Reading side-chain swaps in a minibinder for archaeal translation initiation factor 5A

The target is archaeal translation initiation factor 5A: MPTKRTEIRNLDQGDYIMMDEEPCKITKMQVSSPGKHGSAKANITAEGLFDGKKRNMINPVDTKVDVPIVERKDGQVISISGTTVQLMDMETYDTFEVKVTDESKLDKLTEGEETTYMEAVDKKKII

The starting binder has 63 residues: EEYYFYIDEDNAEFIREFMDFLKESPEFRALMEEEGIEDPEAFFNWLLDNGIFDEAFEAWMAQ

The predicted pose of the binder on its target:
């Protein structure tokens, strides 16, 4: 399954959460109860795994959210064309393309070598 | 390194309560006026970018 559902109360820093259709990693989580009646609320800061954008939300701790299943996989570099890198997964032999815009990462890739990539919700990147 | 404050169907209503609190608070209202920010979402993002958002959250929760 690409995601699983949980309540915010079950999450903490370092966990993953879907926000605005992006899989994100929680970088900070602050839970506080109001002085008046009401449920405890979580103030969550997270960073998008693929877009790198920082996001924040506040929700009650019993709010249900989706948690992306994040995998680290091995791929062989098949070809490099500009910033487009073709990988073949070493377990399934499926091939696919990823963009690598970070020049220092791109320069370290060599055809035929294995590299680690991350996958979540059908998005992939070399890490 | 810009932040997005995420509003969803679950938090939209109490986010208005949070913004009302900030507008009534002399400290945060003064910051809003000093920076010339009128839009609530823009102010939340400003607080996040300047490391003040968590303080505002705790002040709201403590009332």
């Amino acid at each position: 399954m690409p995601t699983k559902r949980t309540e915010i109360r079950n999450l903490d820093q370092g966990d993953y959460i879907m926000m605005d259709e992006e899989p994100c990693k929680i970088t900070k989580m602050q839970v506080s109860s109001p002085g008046k009646h009401g449920s405890a609320k979580a103030n969550i800061t997270a960073e998008g795994l693929f877009d790198g954008k920082k996001r924040n939300m506040i929700n009650p701790v019993d709010t249900k959210v989706d948690v992306p299943i994040v995998e680290r996989k091995d791929g062989q570099v098949i070809s490099i064309s500009g910033t487009t890198v073709q990988l073949m997964d070493m377990e399934t032999y499926d091939t696919f393309e990823v963009k690598v815009t970070d020049e220092s990462k791109l320069d370290k890739l060599t055809e035929g070598e294995e590299t680690t990539y991350m996958e979540a919700v059908d998005k992939k990147k070399i890490i | 390194e810009e932040y997005y404050f995420y509003i969803d169907e679950d938090n939209a209503e109490f986010i208005r309560e949070f913004m009302d609190f900030l507008k009534e608070s002399p400290e945060f209202r003064a910051l809003m006026e000093e920076e010339g920010i009128e839009d609530p979402e823009a102010f939340f993002n400003w607080l996040l970018d300047n490391g003040i958002f968590d303080e505002a959250f705790e002040a709201w929760m403590a009332q």

The site lies mostly on the target's strands. The binder's opening loop runs along target K53 to N59, its first helix sits by target I58, and its fourth helix crosses target K28, Q30, S32, K41 and N43. All structures and binding changes here come from a computer model, not from measurements. Each design is built from, and compared with, the best one so far, called the current lead.

1. Would you rate Y4->D with I15->V as positive, negative, or null for affinity? Binder Y4 rests on target K53 and makes backbone hydrogen bonds to K54 and N56, while binder I15 grazes target I58. Prediction: Null, most likely, so the start remains the current lead. D4 keeps the backbone bonds and gains a salt bridge to target K53, perhaps offset by the nearby negative charge of target D20. V15 makes no steady contact.

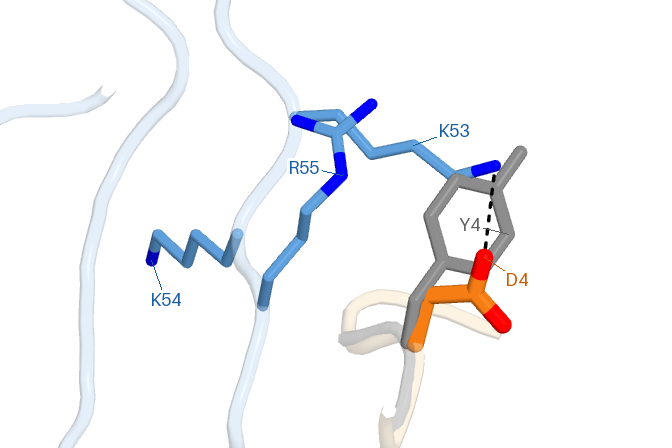
Y4->D by target K53, K54 and R55, with the old side chain gray, the new one orange and target residues blue. In every panel, a dashed line is a polar contact in that particular model; a bond that most other predictions lack is treated as absent in the text.

2. Is there any binding benefit from N11->I? Binder N11 hydrogen-bonds to the backbone of target I58 and touches N59. Prediction: None. It is a severe liability, and the binder cannot be placed reliably. Isoleucine's side chain cannot make that hydrogen bond, which probably anchors the loop.

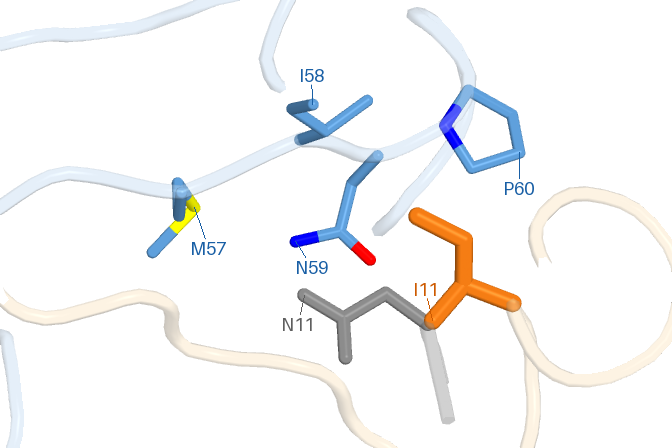
N11->I by target M57, I58, N59 and P60.

3. Does E1->L with F5->Q improve, impair, or maintain binding? Binder E1 forms a salt bridge with target K54, and binder F5 lies across target N56, M57 and I58. Prediction: Likely impairs. No dependable binding arrangement emerges. Losing the charge pair, the aromatic packing or both could be responsible.

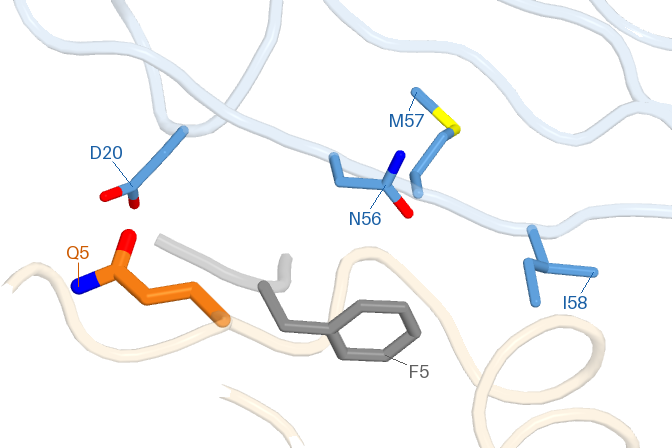
F5->Q, laid onto the earlier pose, by target D20, N56, M57 and I58.

4. Is Y6->Q positive, negative, or null for affinity? Binder Y6 touches target M19, D20 and M57 and pairs with the backbone of N56. Prediction: Positive, most likely, and this becomes the current lead. Q6 keeps the backbone bond, leaves target D20 and adds packing on R55 and N56. A slimmer side chain may fit this strand better.

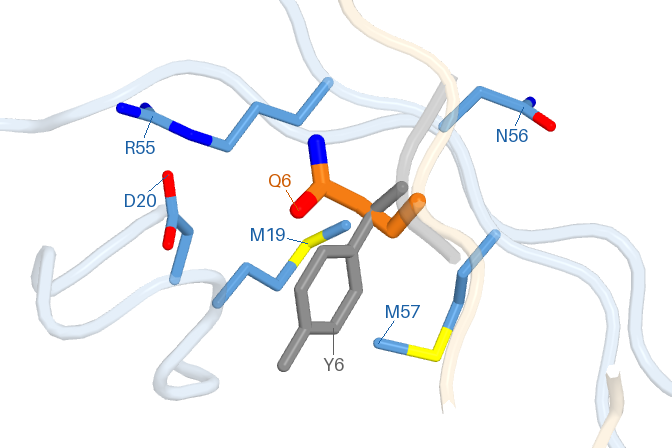
Y6->Q by target M19, D20, R55, N56 and M57.

5. Does binding benefit from F53->I with F57->Q? Both binder rings cover target N43 and I58, and F57 also reaches target Q30, S32 and K41. Prediction: No, it suffers badly. The model finds no convincing placement, plausibly because so much aromatic surface is gone, though the two swaps' shares cannot be separated.

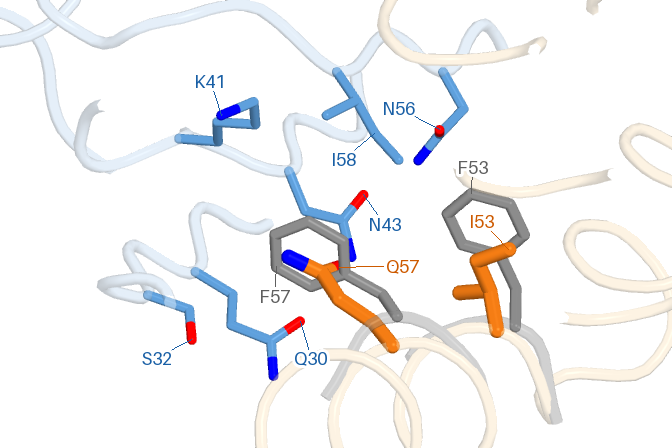
F53->I and F57->Q, laid onto the earlier pose, by target K41, N43 and I58.

6. Would you expect F14->L to improve, impair, or maintain binding? Binder F14 meets target K41, I58, N59 and P60. Prediction: Likely improves, and the swap is carried forward. L14 keeps all but P60, although binder E58 and M61 lose contacts around target S32 to G35. Leucine may sit more comfortably here, but the contacts alone do not explain the gain.

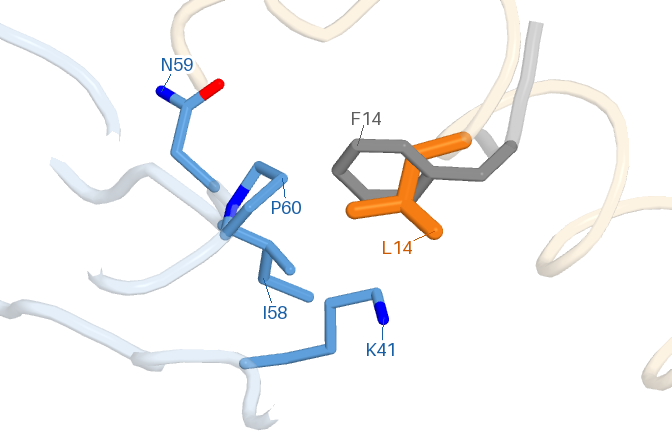
F14->L by target K41, I58, N59 and P60.

7. How would you rate F5->S with M61->H for affinity? Binder F5 covers target N56 to I58, and binder M61 leans on target S32 and K41. Prediction: Strongly negative, most likely. With two nonpolar side chains turned polar, the binder's position becomes uncertain. Design 3 also casts suspicion on losing F5, but neither design isolates it.

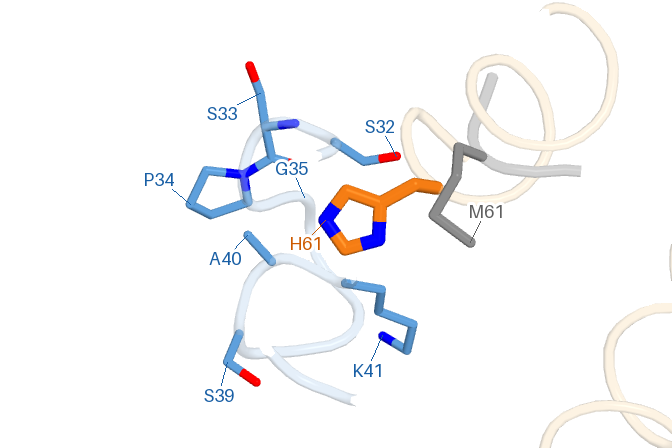
M61->H by target S32, P34, G35 and K41.

8. Any binding benefit from Q6->V? Binder Q6 now touches target R55, N56 and M57. Prediction: No benefit, no harm, so Q6 stays. V6 touches target M19, D20 and R55 and keeps the backbone bond to N56. Valine and glutamine are both smaller than tyrosine and both reach target R55, which may matter more than polarity.

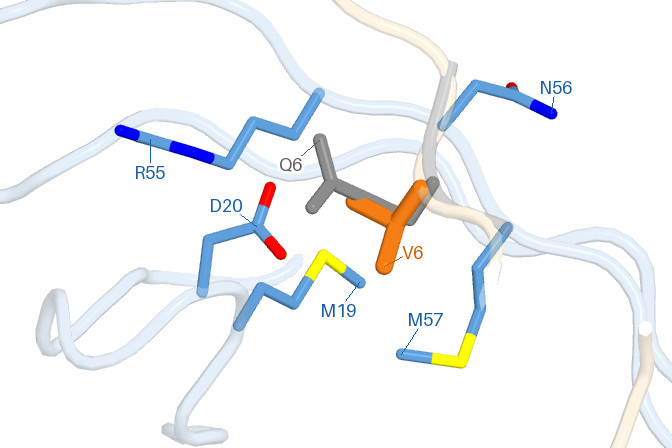
Q6->V by target M19, D20, R55, N56 and M57.

9. Will F57->H improve, impair, or maintain binding? Binder F57 spans target Q30, S32, K41, N43 and I58. Prediction: Likely impairs, and greatly. H57 reaches only target N43 and I58, while binder F53 and D54 lose their hold on N43. The smaller, more polar ring seems unable to keep this helix seated.

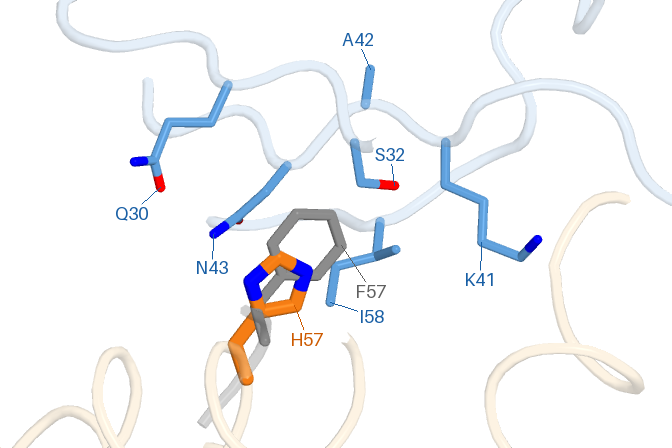
F57->H by target Q30, S32, K41, N43 and I58.

10. On the current lead, is Y4->D with I15->V positive, negative, or null for affinity? Binder Y4 still rests on target K53, and binder I15 still grazes target I58. Prediction: Positive, most likely, and both swaps are kept. D4 again forms a salt bridge with target K53, but this time V15 settles against target I58. The swaps adopted since design 1, perhaps neighboring L14, may make that possible. Neither new swap can take sole credit.

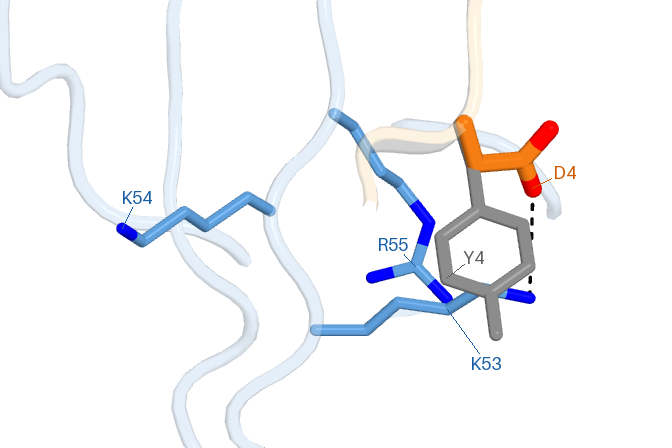
Y4->D by target K53, K54 and R55.

11. Does L48->F bring any binding benefit? Binder L48 sits against target N56. Prediction: None. It is a major liability. F48 touches the same residue, so the contacts offer no explanation, though the ring may be too bulky for this spot.

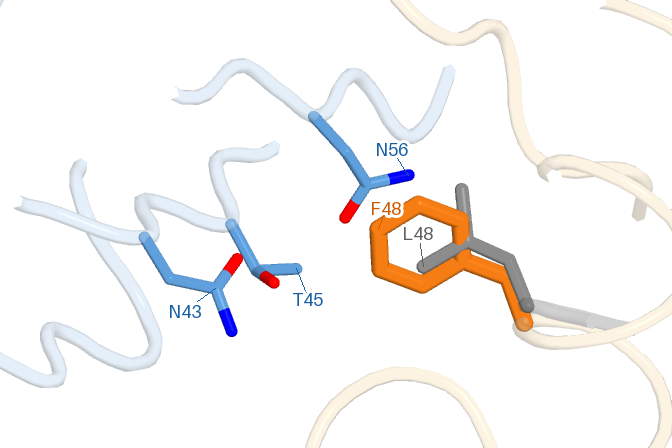
L48->F by target N43, T45 and N56.

12. Do D4->G and D54->G together improve, impair, or maintain binding? Binder D4 pairs with target K53, while binder D54 pairs with target K28 and hydrogen-bonds to N43. Prediction: They likely impair it severely. No trustworthy complex is modelled. Two salt bridges are removed, and glycine's flexibility may also loosen the loop or helix.

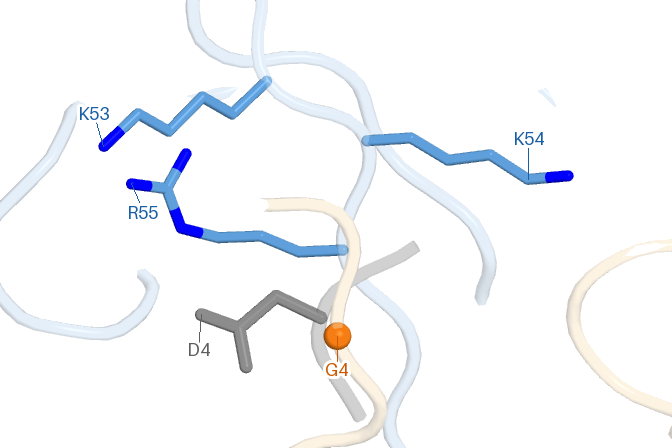
D4->G by target K53, K54 and R55.

13. Would you call L14->F positive, negative, or null for affinity? Binder L14 contacts target K41, I58 and N59. Prediction: Sharply negative, most likely. The restored ring touches target K41 and P60, and neither it nor binder V15 packs against target I58. As design 6 suggests, leucine probably lets this helix fit more snugly.

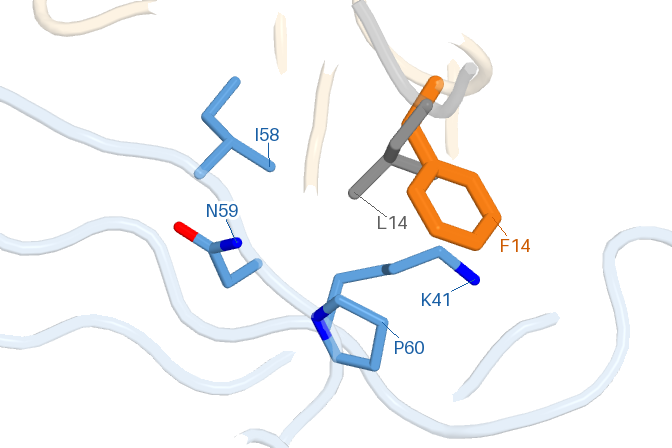
L14->F by target K41, I58, N59 and P60.

14. Is there a binding benefit from Y3->L with F57->A? Binder Y3 lies on target K54, and binder F57 on target K41, N43 and I58. Prediction: No, there is a large loss. L3 keeps its contact, but A57 only brushes target N43 and I58, and binder L14 and V15 slip off I58. Given design 9, the missing F57 ring is the likelier cause.

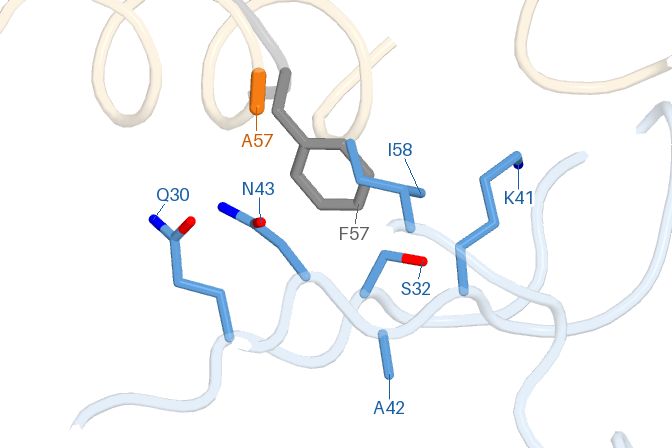
F57->A by target Q30, S32, K41, N43 and I58.

15. Should F53->L improve, impair, or maintain binding? Binder F53 presses on target N43 and I58. Prediction: Likely impairs. L53 merely skims target N43, N56 and I58, and binder V15 loses its contact. Being nonpolar is apparently not enough without the ring's reach.

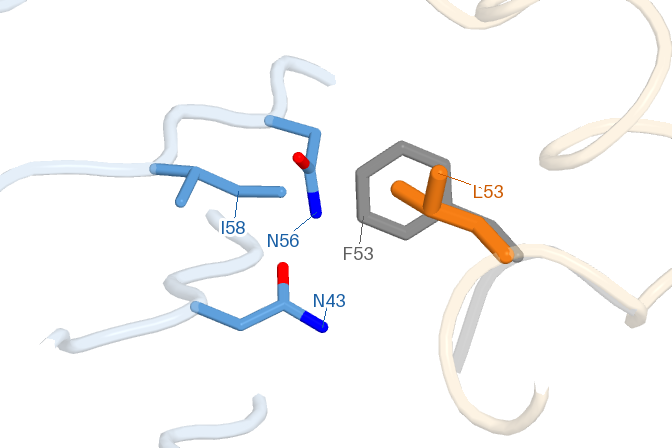
F53->L by target N43, N56 and I58.

16. Any gain in binding from Q63->H? Binder Q63 lightly touches target G35 and K36. Prediction: No benefit, no harm, and the current lead stands. H63 just grazes target K36, so the chain's end probably contributes little.

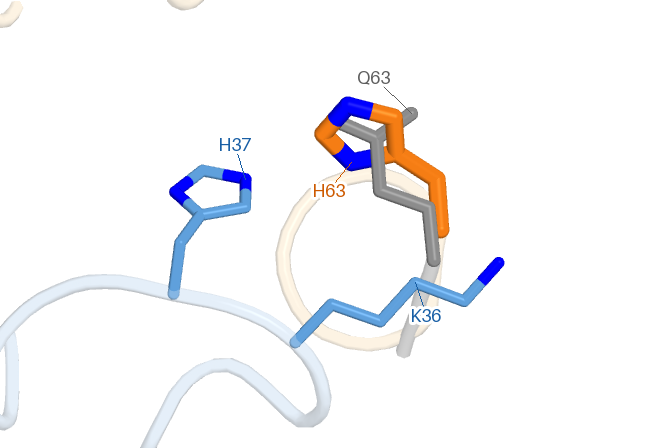
Q63->H by target K36 and H37.

17. Does E1->D improve, impair, or maintain binding? In the current lead, binder E1 has no stable target contact. Prediction: Likely maintains, so E1 stays. D1 forms a salt bridge with target K54, but a charge pair at a presumably mobile chain end may be worth little.

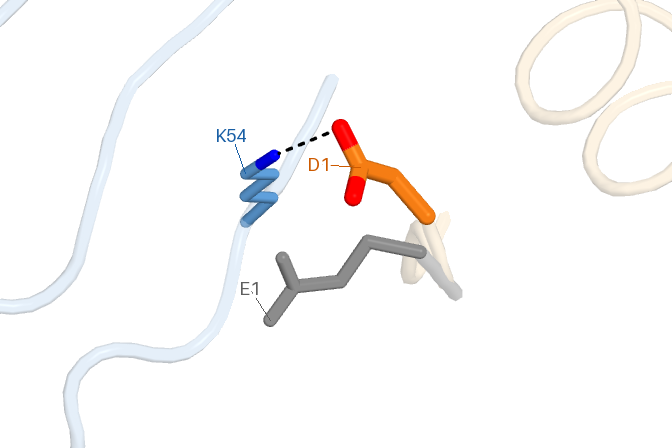
E1->D by target K54.

The best overall is design 10, which carries Y4->D, Y6->Q, F14->L and I15->V: EEYDFQIDEDNAELVREFMDFLKESPEFRALMEEEGIEDPEAFFNWLLDNGIFDEAFEAWMAQ

Its interface is modelled with confidence, and it is predicted to bind far better than the start.

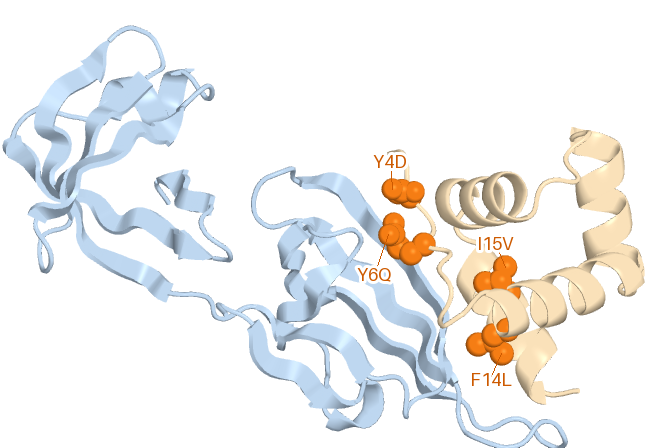
The final complex, with the target pale blue, the binder pale orange and side chains that differ from the start as orange spheres.

What does this target want from a binder? The predictions favor a nonpolar cluster around target I58, built from binder F5, L14, V15, F18, F53 and F57. Size matters in both directions: phenylalanine is preferred at binder positions 53 and 57, but leucine at 14 and at 48, which meets target N56.

They also favor polar anchors around that cluster. Binder positions 4 and 6 pair with the target's backbone at K54 and N56, with glutamine or valine suiting position 6, and binder N11 hydrogen-bonds to the backbone of target I58. Binder D4 and D54 face target K53 and K28, though neither is tested alone.

The predictions argue against shrinking the fourth helix's phenylalanines, putting that ring at binder positions 14 or 48, or trading N11 for a nonpolar side chain. Making F5 polar or replacing the two aspartates with glycine also looks risky, on the evidence of paired swaps.